User: What is the target?

Expert: It is an AsnC/Lrp ligand binding domain-containing transcription regulator from unclassified Theionarchaea, possibly just one domain of that protein.

User: Here are the sequences.

Target: MRAEDVQSARKQLEKIEYVMASYELMSRLNIAVIVEVESEQALFEFLELKVRTIPGIKETKTHVIQNGIAF

Starting binder, a 78-residue minibinder: SPPERIYLIDADGRVVPLTPEYREAARRRGRRLYYVEIRREGGEPLVDDGPPVLVDVRVSRARAERIARAFRRRLAAQ

The predicted pose of the binder on its target:
Amino acid sequence: MRAEDVQSARKQLEKIEYVMASYELMSRLNIAVIVEVESEQALFEFLELKVRTIPGIKETKTHVIQNGIAF
Amino acid sequence: SPPERIYLIDADGRVVPLTPEYREAARRRGRRLYYVEIRREGGEPLVDDGPPVLVDVRVSRARAERIARAFRRRLAAQ
Repeated sequence: MRAEDVQSARKQLEKIEYVMASYELMSRLNIAVIVEVESEQALFEFLELKVRTIPGIKETKTHVIQNGIAF
Repeated sequence: SPPERIYLIDADGRVVPLTPEYREAARRRGRRLYYVEIRREGGEPLVDDGPPVLVDVRVSRARAERIARAFRRRLAAQ
């Protein structure tokens, strides 16, 4: 995966209004995003319609951002 | 006591406060926050090392910045 392909995909995702932040892992060629959506169903729709349509997507993992744990 | 805040780390690695006002508004809108890791072809496999460094937390800005630095290092070190 070329670095410019990773940058383009991250920038496309970042344009989505409910994507709050994005990261580019150049050494890993991976992307991380923070999204605000109304439900798990909306999250799956984001994954299906906006993420998996990006060429070369192989894997996603999701985590809920929760209240309450200090480090 | 210091105000409780949720912090996001933006694409440039800067700490972005998710203020109590934003959280309350999101909750009233019925909204949830997710952290999503996305692997593309050629990228390293996603590790199952638990939730992201950013949490819906009651922390100071200084602690959030330390967390963000650790998070950036982890993401970049691979």

Where is the site?

Expert: It centres on the target's strands I31 to E36 and K58 to Q66, with neighbouring loops and helices. The binder's third strand hydrogen-bonds to the backbone of both. All structures and outcomes here are computed predictions of interface quality, untested by experiment.

User: What does swapping the binder's R to P at position 40 do?

Expert: The mutant ranks higher and becomes the running best. At the end of the third strand, R40 hydrogen-bonds to the backbone of target D5 and P55, whereas proline rests against target M1, V6, L29 and N30. The pose shifts, adding backbone bonds from binder E41 and V55 to target M1 and E24. The compact, nonpolar ring probably suits this partly hydrophobic patch.

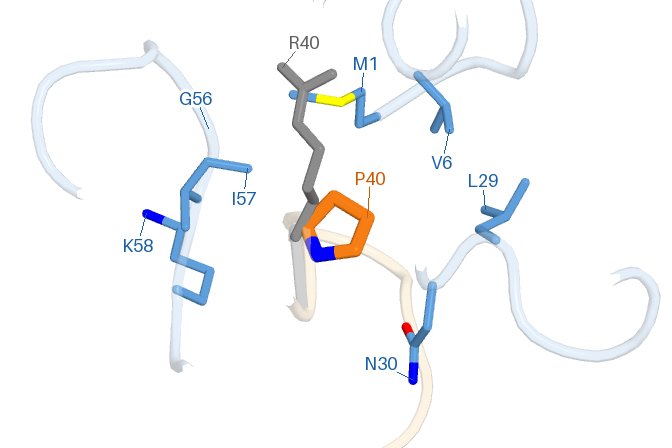
R to P at binder position 40 near target M1, V6, L29 and N30, with the old side chain gray, the new one orange and target residues blue. These views use one predicted model apiece and draw its polar contacts as dashes; a bond that most other predictions lack is treated as absent in the text.

User: How about P to N at position 3, R to H at 23, A to G at 26 and P to F at 45?

Expert: This mutant ranks far lower and is dropped. No reliable binding arrangement emerges. Binder R23 hydrogen-bonds to the backbone of target I69, while the other three original residues only graze the target. Glycine may loosen the first helix, but no single swap can be blamed.

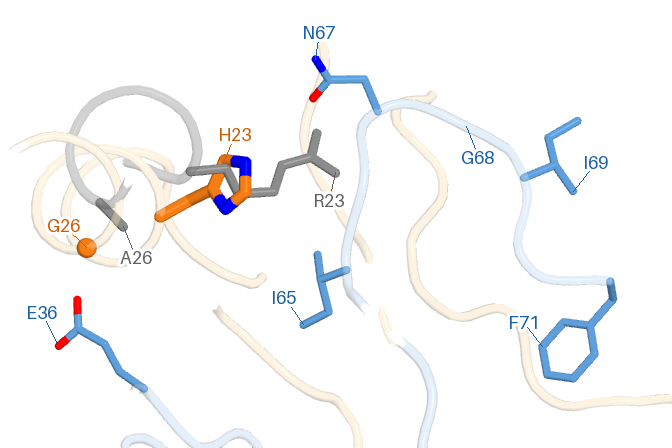
R to H at position 23 and A to G at 26, near target E36, N67 and I69.

User: And P to A at position 3, A to L at 26, R to K at 39 and D to N at 48?

Expert: These are predicted to diminish binding greatly, so the running best stands. The binder's placement becomes uncertain. In the running best, binder R39 forms a salt bridge with target E59, and binder D48 with target K61. Lysine has less reach and asparagine has no charge, so both pairings may suffer.

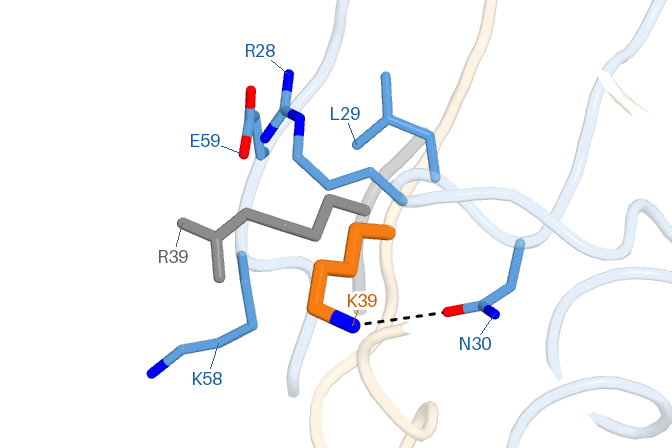
R to K at position 39, near target N30, K58 and E59.

User: What about L to F at position 46?

Expert: The predicted effect is positive, and F46 is carried forward. Both side chains lie in a binder loop against target E59, T60 and K61, and binder E41 gains contact with target G56. The broader ring plausibly covers the same stretch of strand more fully.

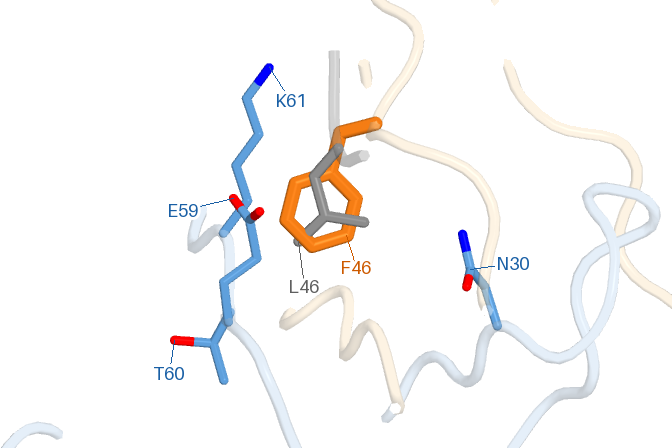
L to F at position 46, beside target E59, T60 and K61.

User: Take R to Y at position 32, Y to F at 34 and D to W at 56.

Expert: The set is predicted to be strongly deleterious and is discarded. The model cannot dock it convincingly. Binder R32 and Y34 normally bond to the backbone of target V37 and V35, and binder D56 forms a salt bridge with target R10. Tryptophan cannot supply that charge, though the changes at the strand's start may also matter.

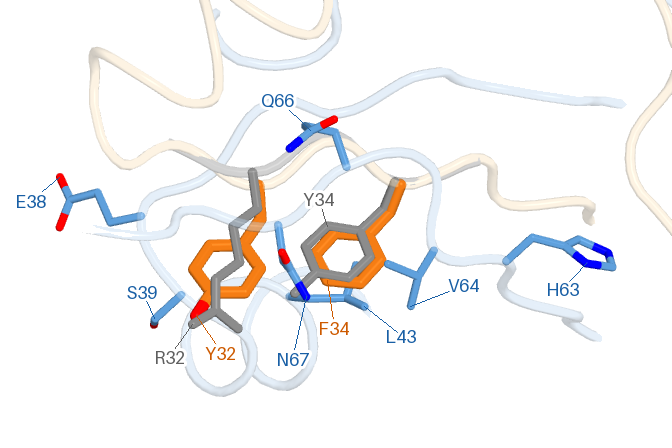
Y to F at position 34 and R to Y at 32, near target E38, L43 and V64.

User: What happens with R to F at position 31, Y to I at 35, E to Y at 44 and R to Q at 58?

Expert: The mutant ranks much lower and is not kept. It has no dependable fit to inspect. The swaps disturb widely separated contacts: binder R31 with target E36 to E38, binder Y35 with target H63 and I65, binder E44 with target R28, and binder R58 with target E14. The cause cannot be narrowed down.

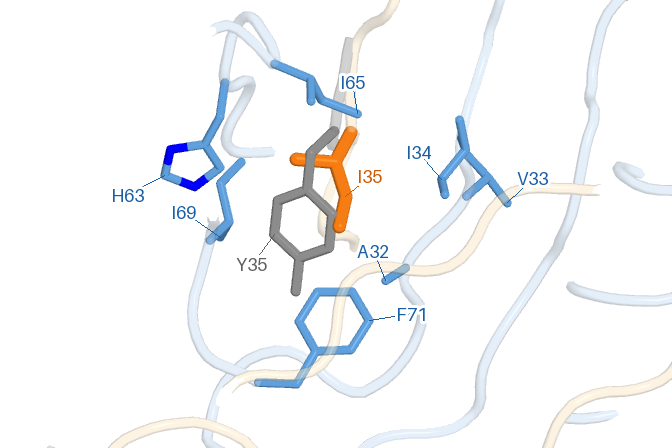
Y to I at position 35, near target A32, I34, H63 and I65.

User: How do L to M at position 33, V to T at 36 and I to V at 38 fare?

Expert: They are predicted to weaken binding sharply, leaving the running best unchanged. In the binder's third strand, M33 keeps leucine's contacts. T36 hydrogen-bonds to target T62 but gives up side-chain contact with target V33, and binder V38 no longer nestles against target I31 and V51. This hydrophobic surface seems poorly served by smaller or more polar side chains.

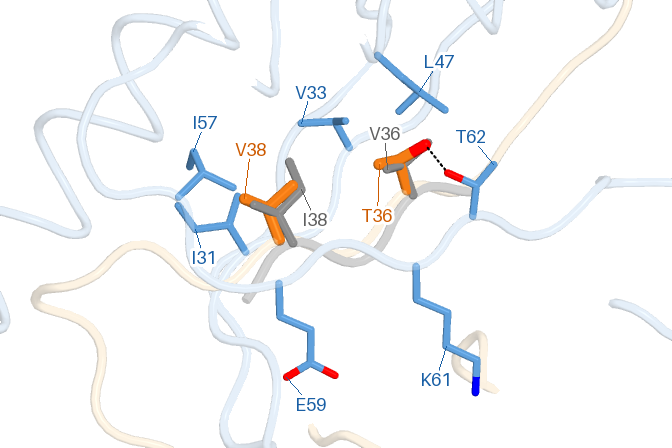
I to V at position 38 and V to T at 36, near target I31, V33, I57 and T62.

User: What about R to K at position 29?

Expert: It ranks lower, so arginine stays. From the first helix, binder R29 forms a salt bridge with target E36, while lysine finds no lasting partner. Binder R31 picks up E36, but binder V53 and V55 lose their backbone bonds to the target. Charge alone appears insufficient, and arginine's longer, forked tip may be what counts.

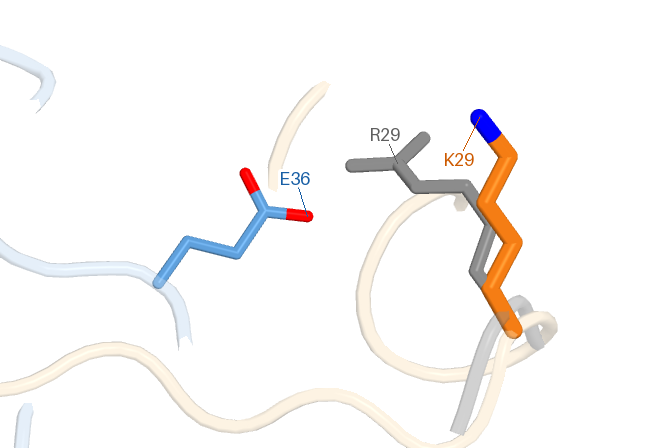
R to K at position 29, with target E36.

User: And L to V at position 8, R to E at 23 and V to S at 57?

Expert: The combination is predicted to boost binding substantially and becomes the running best. Binder position 8 trades target M20 for Y23, while position 57 leaves that tyrosine and brushes target R10. Binder E23 touches target Q66 and bonds to the backbone of N67, a residue the arginine also bonds to. Binder R5 gains target N67 and I69, and binder R31 gains a salt bridge with target E36. Better seating along the target's N67 loop may help, but the credit is shared.

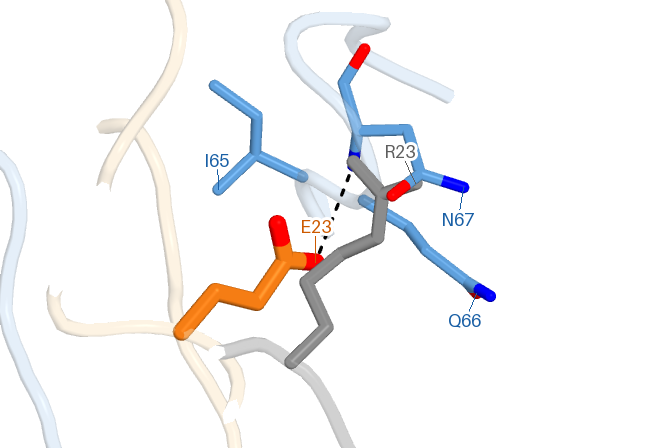
R to E at position 23, near target I65, Q66 and N67.

User: What do T to P at position 19, R to P at 32 and Y to L at 35 do?

Expert: Together they rank higher and are carried forward. Binder P19 just reaches target Y23, and binder P32 leans on target E38, giving up a backbone bond to V37. Binder L35 loses target A32 but keeps I34, H63 and I65, and binder I6 gains target I65, G68 and I69. The prolines may stiffen their loops, while leucine preserves most of the hydrophobic contact.

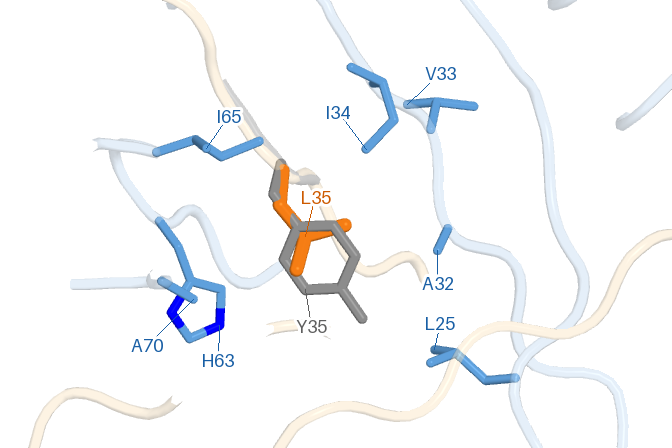
Y to L at position 35, near target I34, H63 and I65.

User: How about E to K at position 4, G to D at 42, P to V at 52 and R to L at 72?

Expert: These are predicted to be beneficial, giving a new running best. Binder D42 adds a hydrogen bond to the backbone of target M1, and binder F46 gains target L25. Binder K4 keeps its backbone bond to target A70 but sits near the like-charged target K61. Positions 52 and 72 have little or no contact either way, so the contacts explain the gain only partly.

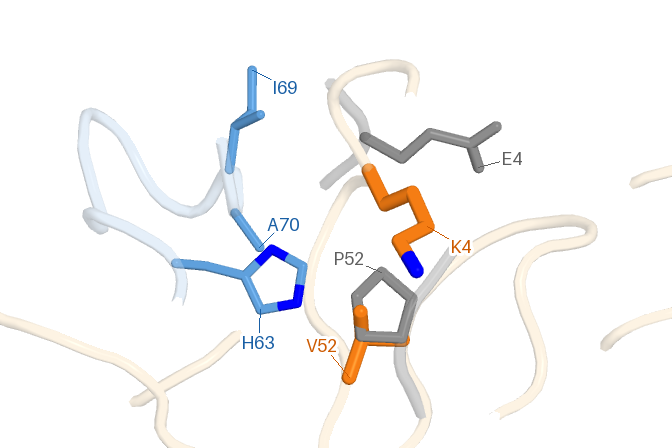
E to K at position 4 and P to V at 52, near target H63, I69 and A70.

User: Consider K to N at position 4, G to L at 43 and V to Y at 55.

Expert: The predicted effect is strongly negative, and none is kept. Binder N4 removes the charge repulsion, binder L43 meets target L29, and binder Y55 adds a hydrogen bond to target E24 and contact with L25. Binder Y22 and P32 lose target I34 and E38. The local contacts do not explain so large a drop, though replacing glycine might strain the loop.

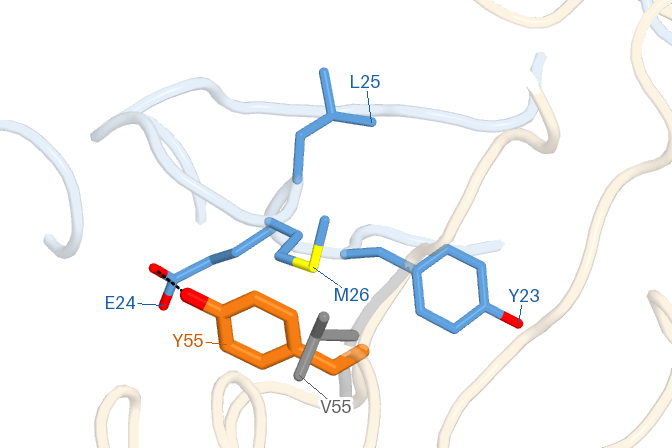
V to Y at position 55, beside target Y23, E24, L25 and M26.

User: What about I to H at position 6, V to Y at 36 and E to D at 44?

Expert: The mutant ranks far below the running best and is set aside. In the binder's first strand, H6 loses isoleucine's contacts with target I65, G68 and I69, including the backbone bond to G68. Binder Y36 additionally reaches target L43 and F46, and binder D44 gains a salt bridge with target R28. The lost hydrophobic anchor or crowding by tyrosine could outweigh those additions.

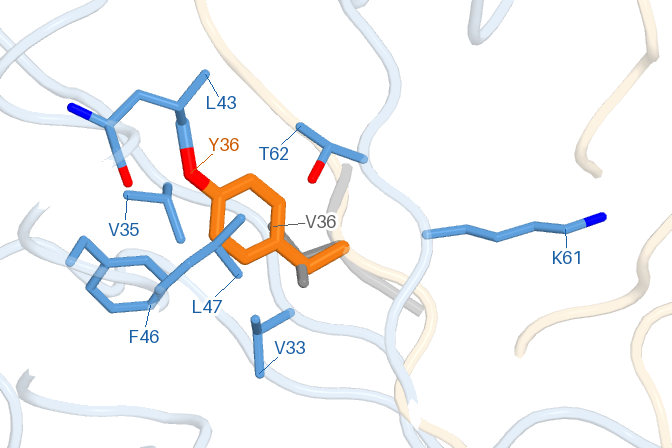
V to Y at position 36, near target V33, L43, F46, L47 and T62.

User: And L to F at position 18, E to L at 41 and V to S at 55?

Expert: They are predicted to diminish binding, so the running best holds. Binder F18 adds target G68, and binder L41 adds side-chain contact with target G56 and K58. Binder S55 keeps its backbone bond to target E24 but no longer lies against that residue. Serine, less suited to strands than valine, may weaken this edge.

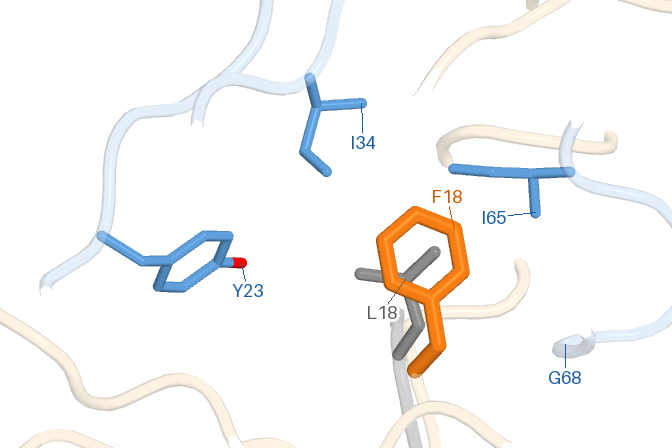
L to F at position 18, near target Y23, I34, I65 and G68.

User: What comes of R to Q at position 5, L to A at 33, E to K at 44 and L to I at 54?

Expert: This mutant ranks much lower and is dropped. Binder Q5 loses the bond to target N67, binder A33 loses target I34 and E36, and binder K44 loses target S27 and R28, perhaps through charge repulsion. Binder I54 adds target L25, apparently too little to compensate.

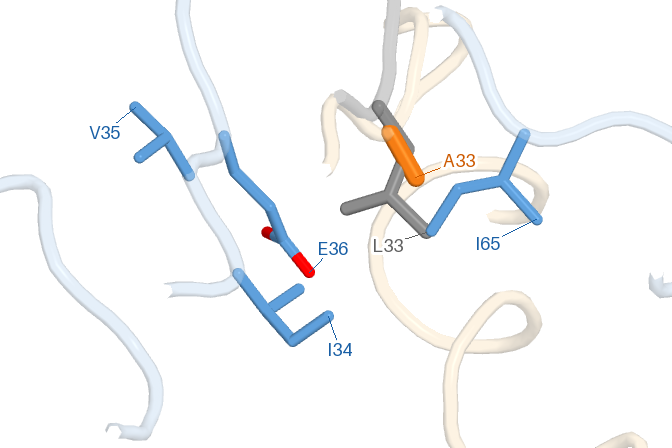
L to A at position 33, near target I34, E36 and I65.

User: What does A to V at position 25 do?

Expert: It is predicted to be neutral, and the running best keeps alanine. This binder helix position skims target E36, and valine also skims M20. Small gains and losses elsewhere seem to cancel.

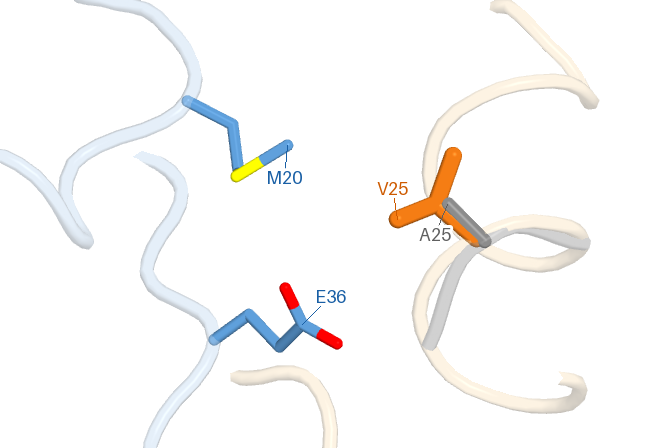
A to V at position 25, near target M20 and E36.

User: Which design is best overall?

Expert: The one carrying V8, P19, E23, P32, L35, P40, F46 and S57, plus K4, D42, V52 and L72. It ranks far above the start, with a confidently predicted interface.

Final binder: SPPKRIYVIDADGRVVPLPPEYEEAARRRGRPLYLVEIRPEDGEPFVDDGPVVLVDSRVSRARAERIARAFLRRLAAQ

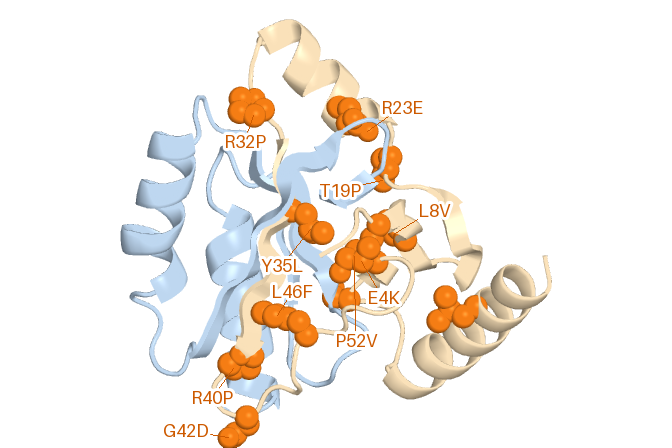
The final complex, with the target pale blue, the binder pale orange and side chains that differ from the start as orange spheres.

User: What does this target want from a binder?

Expert: The predictions favor backbone pairing along binder positions 33 to 39, extended by positions 4 and 6 at target A70 and G68, and position 55 at target E24. They favor medium-sized hydrophobic residues at binder positions 6, 33 and 35 around target I65, and at 36 and 38 against target V33 and I31. The best design also pairs binder R39 with target E59, and binder D48 with target K61.

Single swaps give the clearest evidence: proline at binder position 40, phenylalanine at 46, and arginine over lysine at 29, facing target E36. Grouped swaps argue more tentatively against shrinking the hydrophobic anchors or making them polar, putting tyrosine at 36 or 55, removing salt bridges, or placing a positive charge beside target R28.